# Side-chain chemistry at an antibody–ferredoxin interface

A protein surface that mixes hydrophobic side chains, basic residues and exposed backbone poses a problem of balance: a binder must cover the nonpolar parts while compensating the polar groups it takes out of water. Here that surface belongs to a Bacteroidales ferredoxin, and the binder is an antibody Fv.

Target sequence: MFWRKNKYVADIEEDKCVNCGLCVRICPHNALETAVIQGKKMTFINRPENCMGCARCVNICPTGAIKLIDRYC

Starting design: VH: EVQLVESGGGLVQPGGSLRLSCAASGFSIGDSEIHWVRQAPGKGLEWVAYIYPDLGVTSYADSVKGRFTISADTSKNTAYLQMNSLRAEDTAVYYCARIDYGYYDDYEYSYWGQGTLVTVSS VL: DIQMTQSPSSLSASVGDRVTITCRASQSIYEYLAWYQQKPGKAPKLLIYSDGKLASGVPSRFSGSGSGTDFTLTISSLQPEDFATYYCQQIYRQRYTFGQGTKVEIK

Modelled complex:
């Protein structure tokens, strides 16, 4: 399989996210990360270039905090 | 060869219980989404539940939440659907399926068992 | 839950006809929709997934189009073996809801 950009990328709605890490574990392309930033546990798209837009993270999220958005060119 | 084989269907009285099994071969269920989908006689498909065993994720349709429990034993490569407090409207053929679609990876997994009939009747 | 509404509920057509079936989602599912064919007494068979990709072994007379909330399955030239019921399913978010089905009868 050749690397290609998807027209969608995952986006996390911070106020709905409970930082469970399921989206990080399901992502086959290491596009997401949970880290401590300024004393707060946060989950975010660390490597959007790795995101294939597959929606696996959207599906697995228990709070519905993740959606797809248009990737900027 | 990928196969899914359902078993455990049968006749049961309202309020009773049944446990369905989905024995998988040709792939590991641990890192797969395993779904139960049912179809009442003469009716359409209704999604029931899914499990992702390695992540411990489950989800249920509202119509079965609180009554059905999906589980998996990865050492036996088998998923289960425990059905309690059964009602006449639960009468259906129950399919287990591996469903997984790659958007840009150009792959699809859509493997279904033959179905097992559950009849809830006095 | 994301509700999926199919139209029509049933149709009759002749061999060679172009048949279209529509599916509408209650909210955007982007391109994450699947179409299935089911013949009596058989498990559903995947036809189309994601952005209109044809599943392995499915004839090219089947095509899927649409994004967002409105989707169409087209059979360009109906064949006798296409007598079946067709279902859409949203595959974007958990609780993978199906449409109610469309029965295609061959005259």
């Amino acid at each position: 399989m050749f690397w290609r950009k998807n027209k969608y990328v995952a986006d996390i709605e911070e106020d709905k996210c409970v930082n469970c890490g399921l989206c990080v574990r399901i992502c086959p392309h290491n596009a997401l990360e949970t880290a401590v930033i300024q004393g707060k546990k946060m989950t975010f798209i660390n490597r959007p270039e790795n995101c294939m837009g597959c929606a696996r993270c959207v599906n697995i999220c228990p709070t519905g905090a993740i959606k797809l958005i248009d990737r900027y060119c | 060869e990928v196969q899914l084989v359902e078993s455990g269907g049968g006749l049961v009285q309202p309020g009773g219980s049944l446990r369905l099994s989905c024995a998988a071969s040709g792939f590991s269920i641990g890192d797969s989404e395993i779904h139960w989908v049912r179809q009442a006689p003469g009716k359409g498909l209704e999604w029931v539940a899914y499990i992702y065993p390695d992540l411990g994720v489950t989800s249920y349709a509202d119509s079965v939440k609180g009554r059905f429990t999906i589980s998996a034993d990865t050492s036996k490569n088998t998923a289960y659907l425990q059905m309690n407090s059964l009602r006449a409207e639960d009468t259906a053929v129950y399919y287990c399926a591996r469903i997984d679609y790659g958007y840009y990876d150009d792959y699809e997994y859509s493997y279904w068992g033959q179905g097992t009939l559950v009849t809830v009747s006095s | 839950d994301i509700q999926m509404t199919q139209s029509p509920s049933s149709l009759s057509a002749s061999v060679g006809d172009r048949v279209t079936i529509t599916c509408r989602a209650s909210q955007s599912i982007y391109e994450y929709l699947a179409w299935y064919q089911q013949k009596p007494g058989k498990a559903p068979k995947l036809l189309i997934y994601s952005d209109g990709k044809l599943a392995s072994g499915v004839p090219s007379r089947f095509s899927g189009s649409g994004s967002g909330t409105d989707f169409t399955l087209t059979i360009s030239s109906l064949q006798p073996e296409d007598f079946a019921t067709y279902y859409c399913q949203q595959i974007y978010r958990q609780r993978y809801t199906f449409g109610q089905g469309t029965k295609v009868e061959i005259k």

All structures and shifts in binding described here are predictions, not measurements. Numbering runs sequentially along each chain and follows no antibody scheme. Binder residues are labelled heavy or light, and all others belong to the target. Each candidate is made from, and compared with, the best design so far, called the reference.

Initially, the light chain lies across Tyr8, Ala55, Val58, Asn59 and Leu68. Heavy CDR2 covers Leu22, Arg25, Ile26 and Ile60, while heavy CDR3 engages Arg56.

## Arg56 and the light-chain tyrosines

The first candidate, heavy D100V + heavy Y104L, leaves predicted binding about the same. Valine cannot keep the salt bridge from heavy Asp100 to Arg56, whereas heavy Leu104 settles against Lys5, Asn6 and Met52, in a region the tyrosine only grazes. Loss and gain may offset each other.

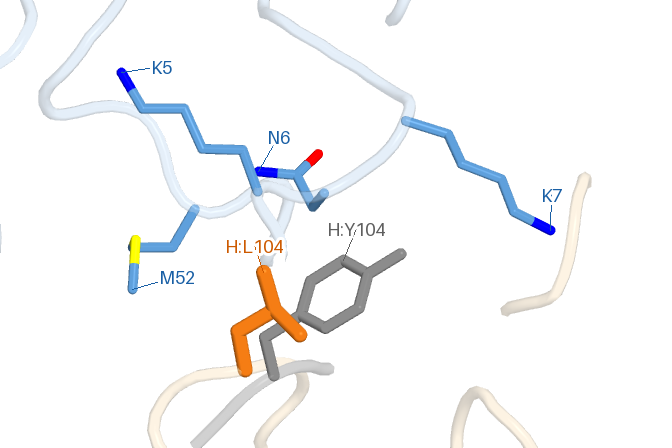
Heavy Y104L is shown with the old side chain in gray, the new one in orange, and target Lys5, Asn6, Lys7 and Met52 in blue. Only one of the repeated predictions is pictured each time, with dashes for its possible hydrogen bonds; the description keeps to bonds found in a majority of the models.

With heavy D106S + light Y30G, computed binding is essentially unchanged. Heavy position 106 has no lasting target contact in either form. Glycine gives up the packing of light Tyr30 on Tyr8 and Leu68 and its hydrogen bond to the Leu68 backbone. The contacts do not explain why this costs so little.

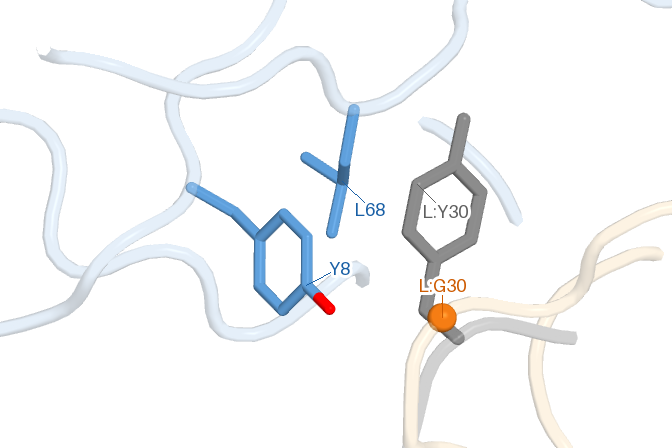
Light Y30G is shown beside target Tyr8 and Leu68.

Heavy D100E + light Y92V is computed to be neutral, so the starting design remains the reference. Glutamate keeps the charge but loses the Arg56 salt bridge. Light Val92 still touches Ala55 and trades the tyrosine's contacts with Val58 and Leu68 for a backbone hydrogen bond to Asn59, which may partly compensate.

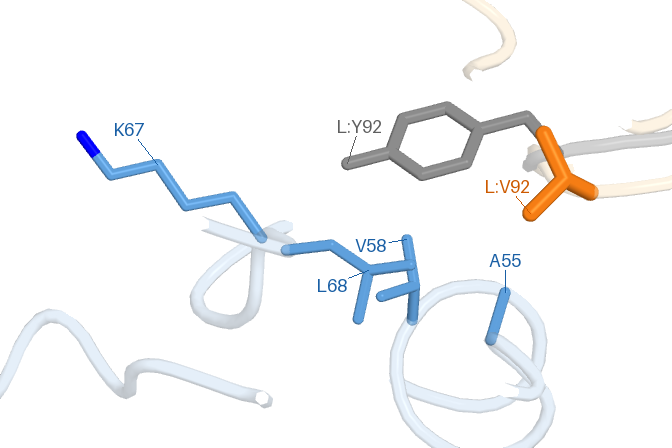
Light Y92V is shown with target Ala55, Val58, Lys67 and Leu68.

For heavy Y52L + light Y32Q, predicted binding is much stronger, and both changes are carried forward. Heavy Leu52 gives up the ring's contact with Ile26, and light Gln32 retains only the packing on Ala55. Elsewhere, Arg56 exchanges heavy Asp100 and heavy Tyr107 for a salt bridge with heavy Glu33, heavy Tyr50 bonds to the Asn59 backbone, and heavy Tyr104 reaches Pro28. Removing bulky rings plausibly lets the interface settle differently, though neither change can be credited alone.

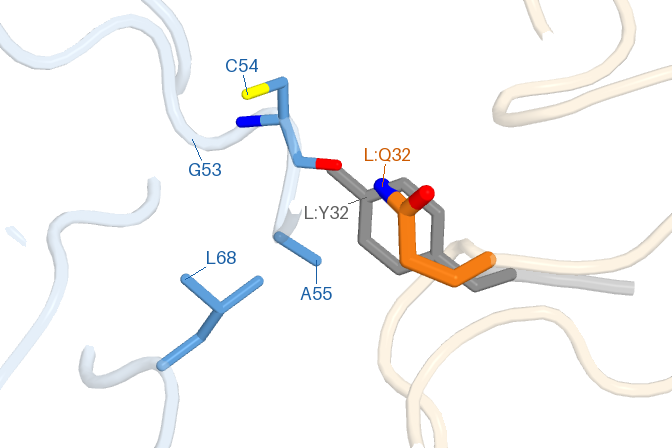
Light Y32Q is shown with target Gly53, Cys54, Ala55 and Leu68.

## The heavy-chain loops near Ile26 and Pro28

Heavy Y103Q + heavy Y104S is predicted to weaken binding. In the new reference, heavy Tyr103 rests on Cys54 and Arg56 and hydrogen-bonds to Asn59. Glutamine touches Pro28 instead, while heavy Ser104 loses steady contact altogether. The smaller polar side chains probably cover this surface less well.

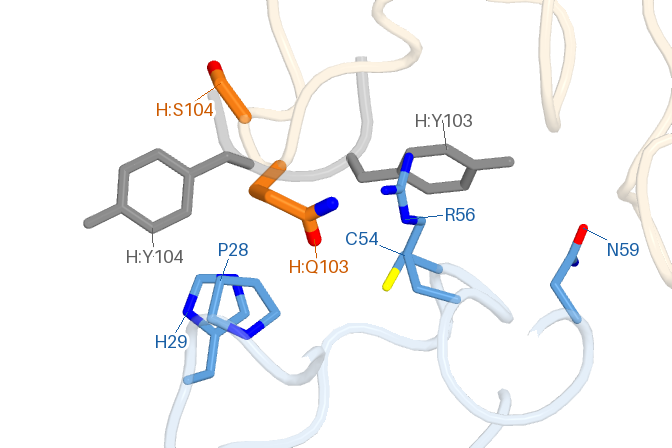
Heavy Y103Q + heavy Y104S is shown with target Pro28, His29, Cys54, Arg56 and Asn59.

The candidate heavy L55Q + heavy Y104F is far less likely to bind, by the model. No reliable complex emerges, so only the old contacts can be read: heavy Leu55 on Arg25 and Ile26, and heavy Tyr104 on Pro28. Placing an amide against nonpolar surface seems more disruptive than removing a hydroxyl, but the effects are not separated.

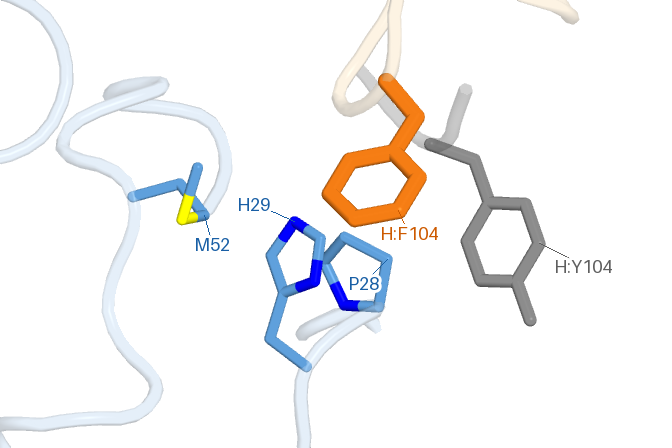
Heavy Y104F is shown near target Pro28, His29 and Met52.

## The light chain from Tyr8 to Asn59

With light Y30F + light Y96W, computed binding goes up, and this candidate becomes the reference. Light Phe30 still lies against Tyr8 and Leu68, and light Trp96 against Asn59, although each loses its predecessor's hydrogen bond. A hydroxyl must shed water to bond at an interface, so these bonds may have offered little net benefit.

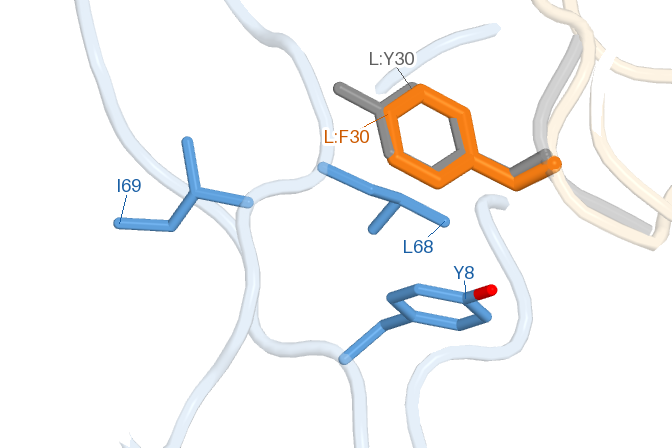
Light Y30F is shown with target Tyr8, Leu68 and Ile69.

Heavy D105Y + light Q32Y is computed to be strongly unfavorable. Heavy Asp105 has no stable target contact, while light Gln32 now bonds to the Gly53 backbone as well as touching Ala55. The candidate cannot be placed with confidence, so crowding by the added rings is only a conjecture.

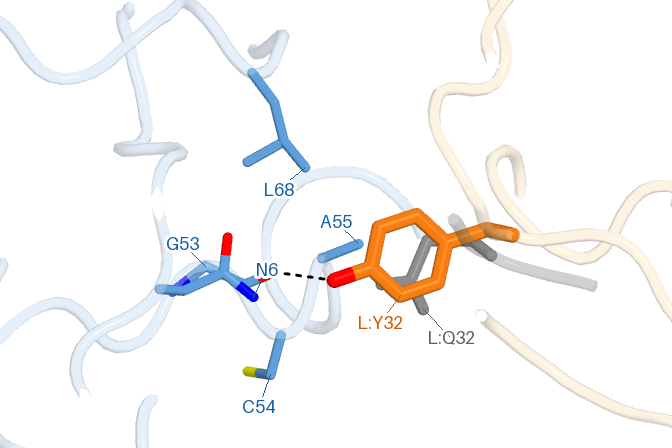
Light Q32Y is shown near target Asn6, Gly53, Cys54, Ala55 and Leu68.

Light Q32Y + light W96Y makes predicted binding much weaker. The restored tyrosines recover their original contacts, including packing on Cys54 and Leu68 and a hydrogen bond to Asn59, and heavy Asp100 again pairs with Arg56. However, heavy Tyr103 loses its bond to Asn59, heavy Tyr104 leaves Pro28, and light Glu31 loses its salt bridge to Lys7. Together with the preceding candidate, this suggests that tyrosine at light position 32 gains local contact at the expense of the wider fit.

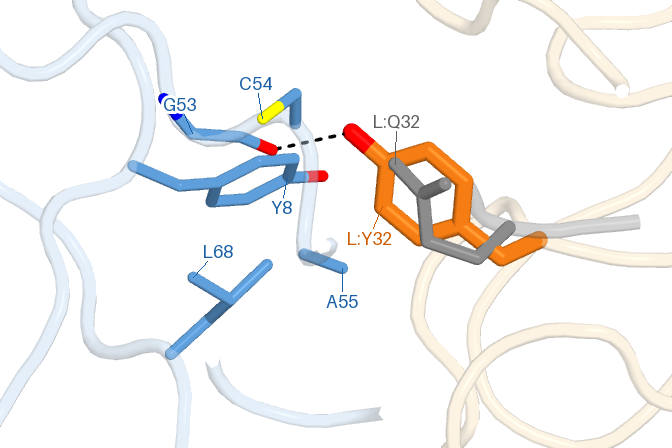
Light Q32Y is shown with target Tyr8, Gly53, Cys54, Ala55 and Leu68.

For heavy D54Y + light Q94F, computed binding goes down. Both new rings reach Ile26, and light Phe94 also meets Arg56 and Asn59, but it lacks the amide of light Gln94, a residue that bonds to the backbone of Asn59 and Ile60. Bonds from light Arg93 to the Ile66 backbone and from heavy Tyr103 to Asn59 also disappear. The added bulk appears to disturb a polar network.

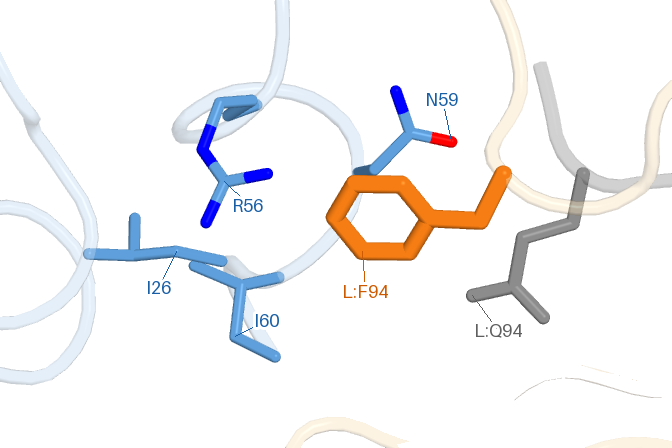
Light Q94F is shown with target Ile26, Arg56, Asn59 and Ile60, the old binder overlaid on the new pose.

## Around His29 and Arg56

Heavy E33D + heavy Y104K is predicted to strengthen binding and becomes the reference. The shorter heavy Asp33 preserves the Arg56 salt bridge. Heavy Lys104 keeps contact with Pro28 and adds a hydrogen bond from its backbone to His29, while heavy Tyr103 loses its bond to Asn59. Because the new bond uses the main chain, the gain may reflect loop placement more than lysine's charge.

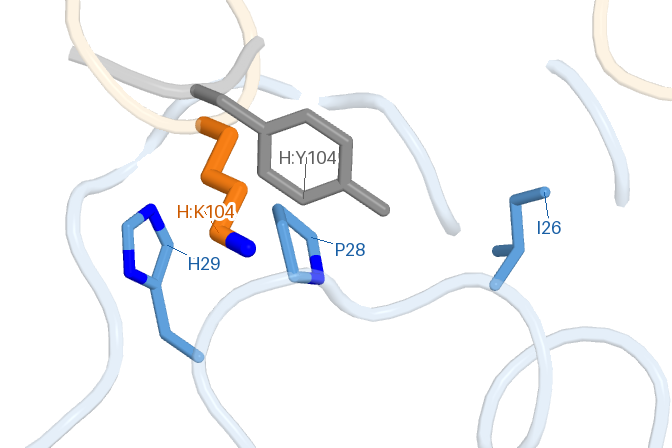
Heavy Y104K is shown with target Ile26, Pro28 and His29.

With heavy Y101S + light Q94F, computed binding falls sharply. Heavy Tyr101 has no steady target contact, and serine only brushes Cys54 and Arg56. Light Phe94 replaces a hydrogen bond to the Asn59 backbone with packing on Arg56 and Asn59. The binder shifts, heavy Tyr50 loses its own bond to that backbone, and heavy Val57 leaves Leu22, again suggesting that a ring fits poorly here.

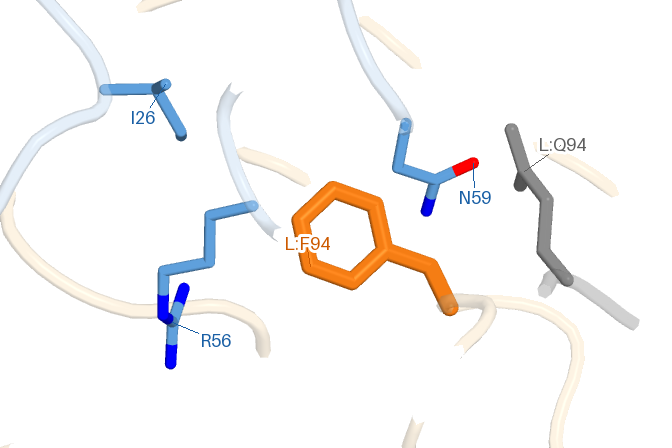
Light Q94F is shown with target Ile26, Arg56 and Asn59, the old binder superimposed on the new pose.

The pair heavy L55Q + heavy Y103Q is computed to be highly unfavorable and yields no dependable structure. It removes both the leucine on Arg25 and Ile26 and the ring on Cys54 and Arg56. Each glutamine has already appeared in a candidate with weaker predicted binding, consistent with a need for nonpolar contact at these sites.

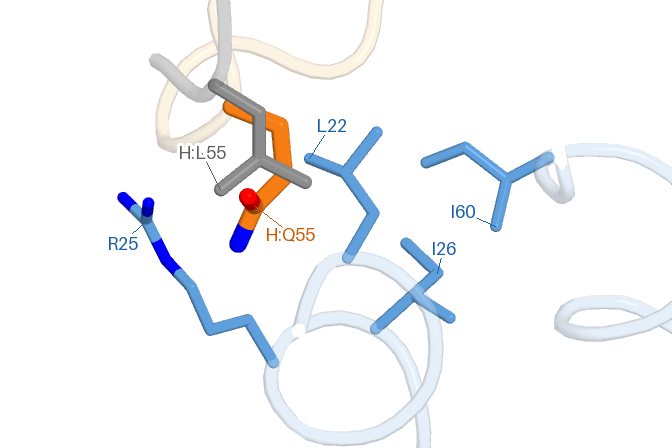
Heavy L55Q is shown near target Leu22, Arg25, Ile26 and Ile60.

## Heavy CDR3 and the Tyr8–Leu68 patch

Heavy Y103I + light F30W is much less likely to bind, by the model. A branched side chain replaces the flat ring over Cys54 and Arg56, and a larger ring replaces the phenylalanine on Tyr8 and Leu68. Both are hydrophobic, so shape may be the difficulty, but there is no trustworthy pose to confirm it.

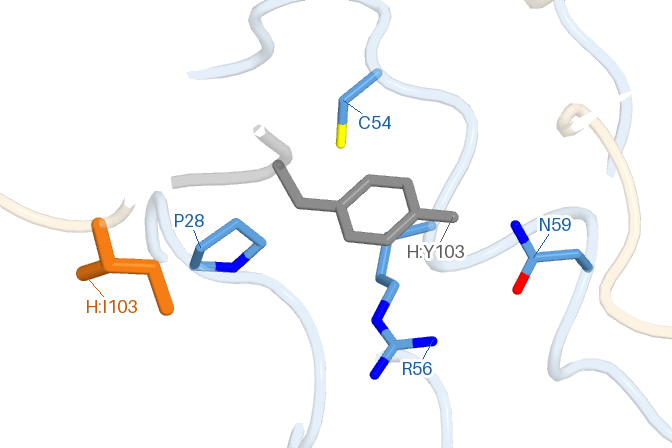
Heavy Y103I is laid onto the earlier design's pose, with target Pro28, Cys54, Arg56 and Asn59.

For heavy Y101S + light E31N, predicted binding is far weaker. Light Asn31 touches Tyr8 as the glutamate does, and heavy Ser101 scarcely reaches Arg56. Yet heavy Tyr103 comes away from Cys54 and Arg56, and heavy Tyr50 loses its bond to the Asn59 backbone. Similar losses in both serine candidates suggest that heavy Tyr101 supports the loop without itself gripping the target.

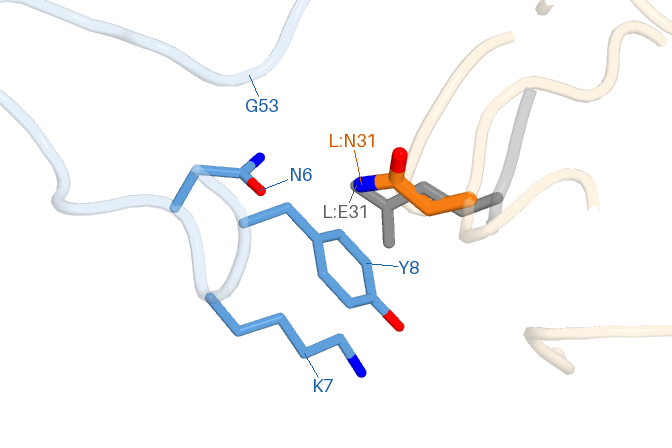
Light E31N is shown with target Asn6, Lys7, Tyr8 and Gly53.

Light F30R + light Y92I is predicted to weaken binding greatly, and no convincing complex forms. Both rings on Leu68 are removed, including light Tyr92, which also covers Ala55 and Val58 and bonds to the Leu68 backbone. Earlier candidates tolerate glycine or valine at these respective positions, so the cause may be the joint loss or the particular replacements.

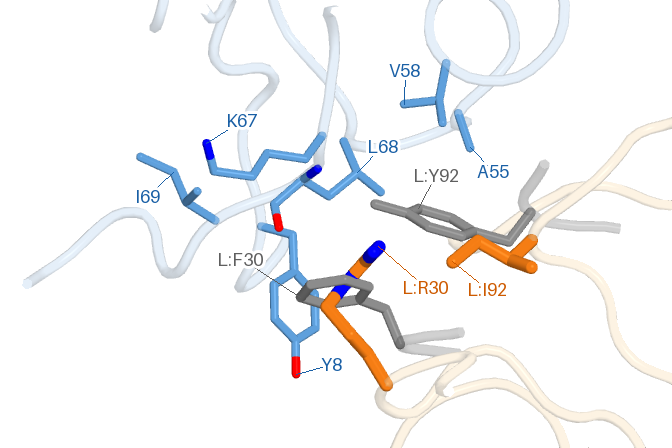
Light F30R + light Y92I is shown with target Tyr8, Ala55, Val58 and Leu68.

With heavy K104W + light Y92N, computed binding drops steeply. A bulky indole replaces the flexible lysine at Pro28, and asparagine is probably too small and polar to cover Ala55, Val58 and Leu68. The binder's placement is too uncertain to show which matters more.

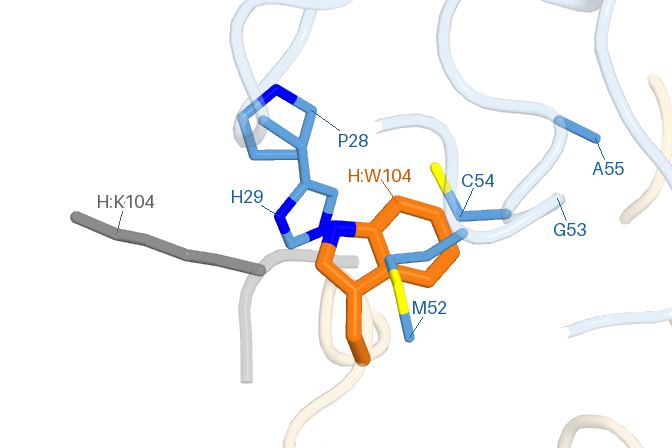
Heavy K104W is laid onto the earlier design's pose, near target Pro28, His29, Met52 and Cys54.

Heavy D33Y + heavy Y103W is computed to be unfavorable. Heavy Tyr33 cannot form the Arg56 salt bridge, which passes to heavy Asp100. Heavy Trp103 keeps Cys54 but exchanges Arg56 for Asn6, and heavy Lys104 moves from Pro28 and His29 to Met52. The substitute salt bridge apparently does not make up for the displaced loop contacts.

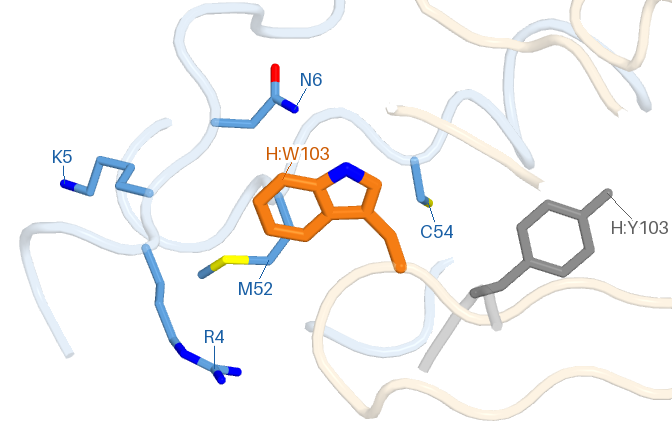
Heavy Y103W is shown with target Arg4, Lys5, Asn6, Met52 and Cys54, the old binder overlaid on the new pose.

## The interface as a whole

The best design carries heavy E33D + Y52L + Y104K and light Y30F + Y32Q + Y96W. Its predicted binding is much stronger than that of the starting design, and its interface is modelled with moderate confidence.

Final design: VH: EVQLVESGGGLVQPGGSLRLSCAASGFSIGDSDIHWVRQAPGKGLEWVAYILPDLGVTSYADSVKGRFTISADTSKNTAYLQMNSLRAEDTAVYYCARIDYGYKDDYEYSYWGQGTLVTVSS VL: DIQMTQSPSSLSASVGDRVTITCRASQSIFEQLAWYQQKPGKAPKLLIYSDGKLASGVPSRFSGSGSGTDFTLTISSLQPEDFATYYCQQIYRQRWTFGQGTKVEIK

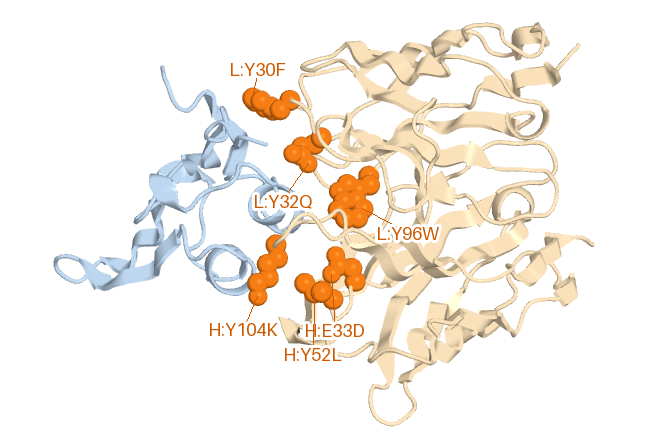
The final complex is shown with the target in pale blue, the binder in pale orange, and side chains that differ from the start as orange spheres.

Because every candidate combines changes, preferences at single positions remain inferences. On the heavy chain, the predictions favor an acid at 33 facing Arg56, aliphatic side chains at 55 and 57 over the Leu22–Ile26–Ile60 patch, and leucine at 52. They also favor heavy Tyr103 against Cys54 and Arg56, with heavy Tyr101 retained and heavy Lys104 beside Pro28 and His29.

On the light chain, they favor phenylalanine at 30 and tyrosine at 92 around Leu68, and tryptophan at 96 against Asn59. Light Gln32, light Arg93 and light Gln94 supply hydrogen bonds to the target backbone. The predictions argue against aromatic rings at light 32 and 94, glutamine at heavy 55, replacing the tyrosines at heavy 101 and 103, and stripping both rings from Leu68 at once. Extra local contact is not expected to help when it unsettles the neighboring loops.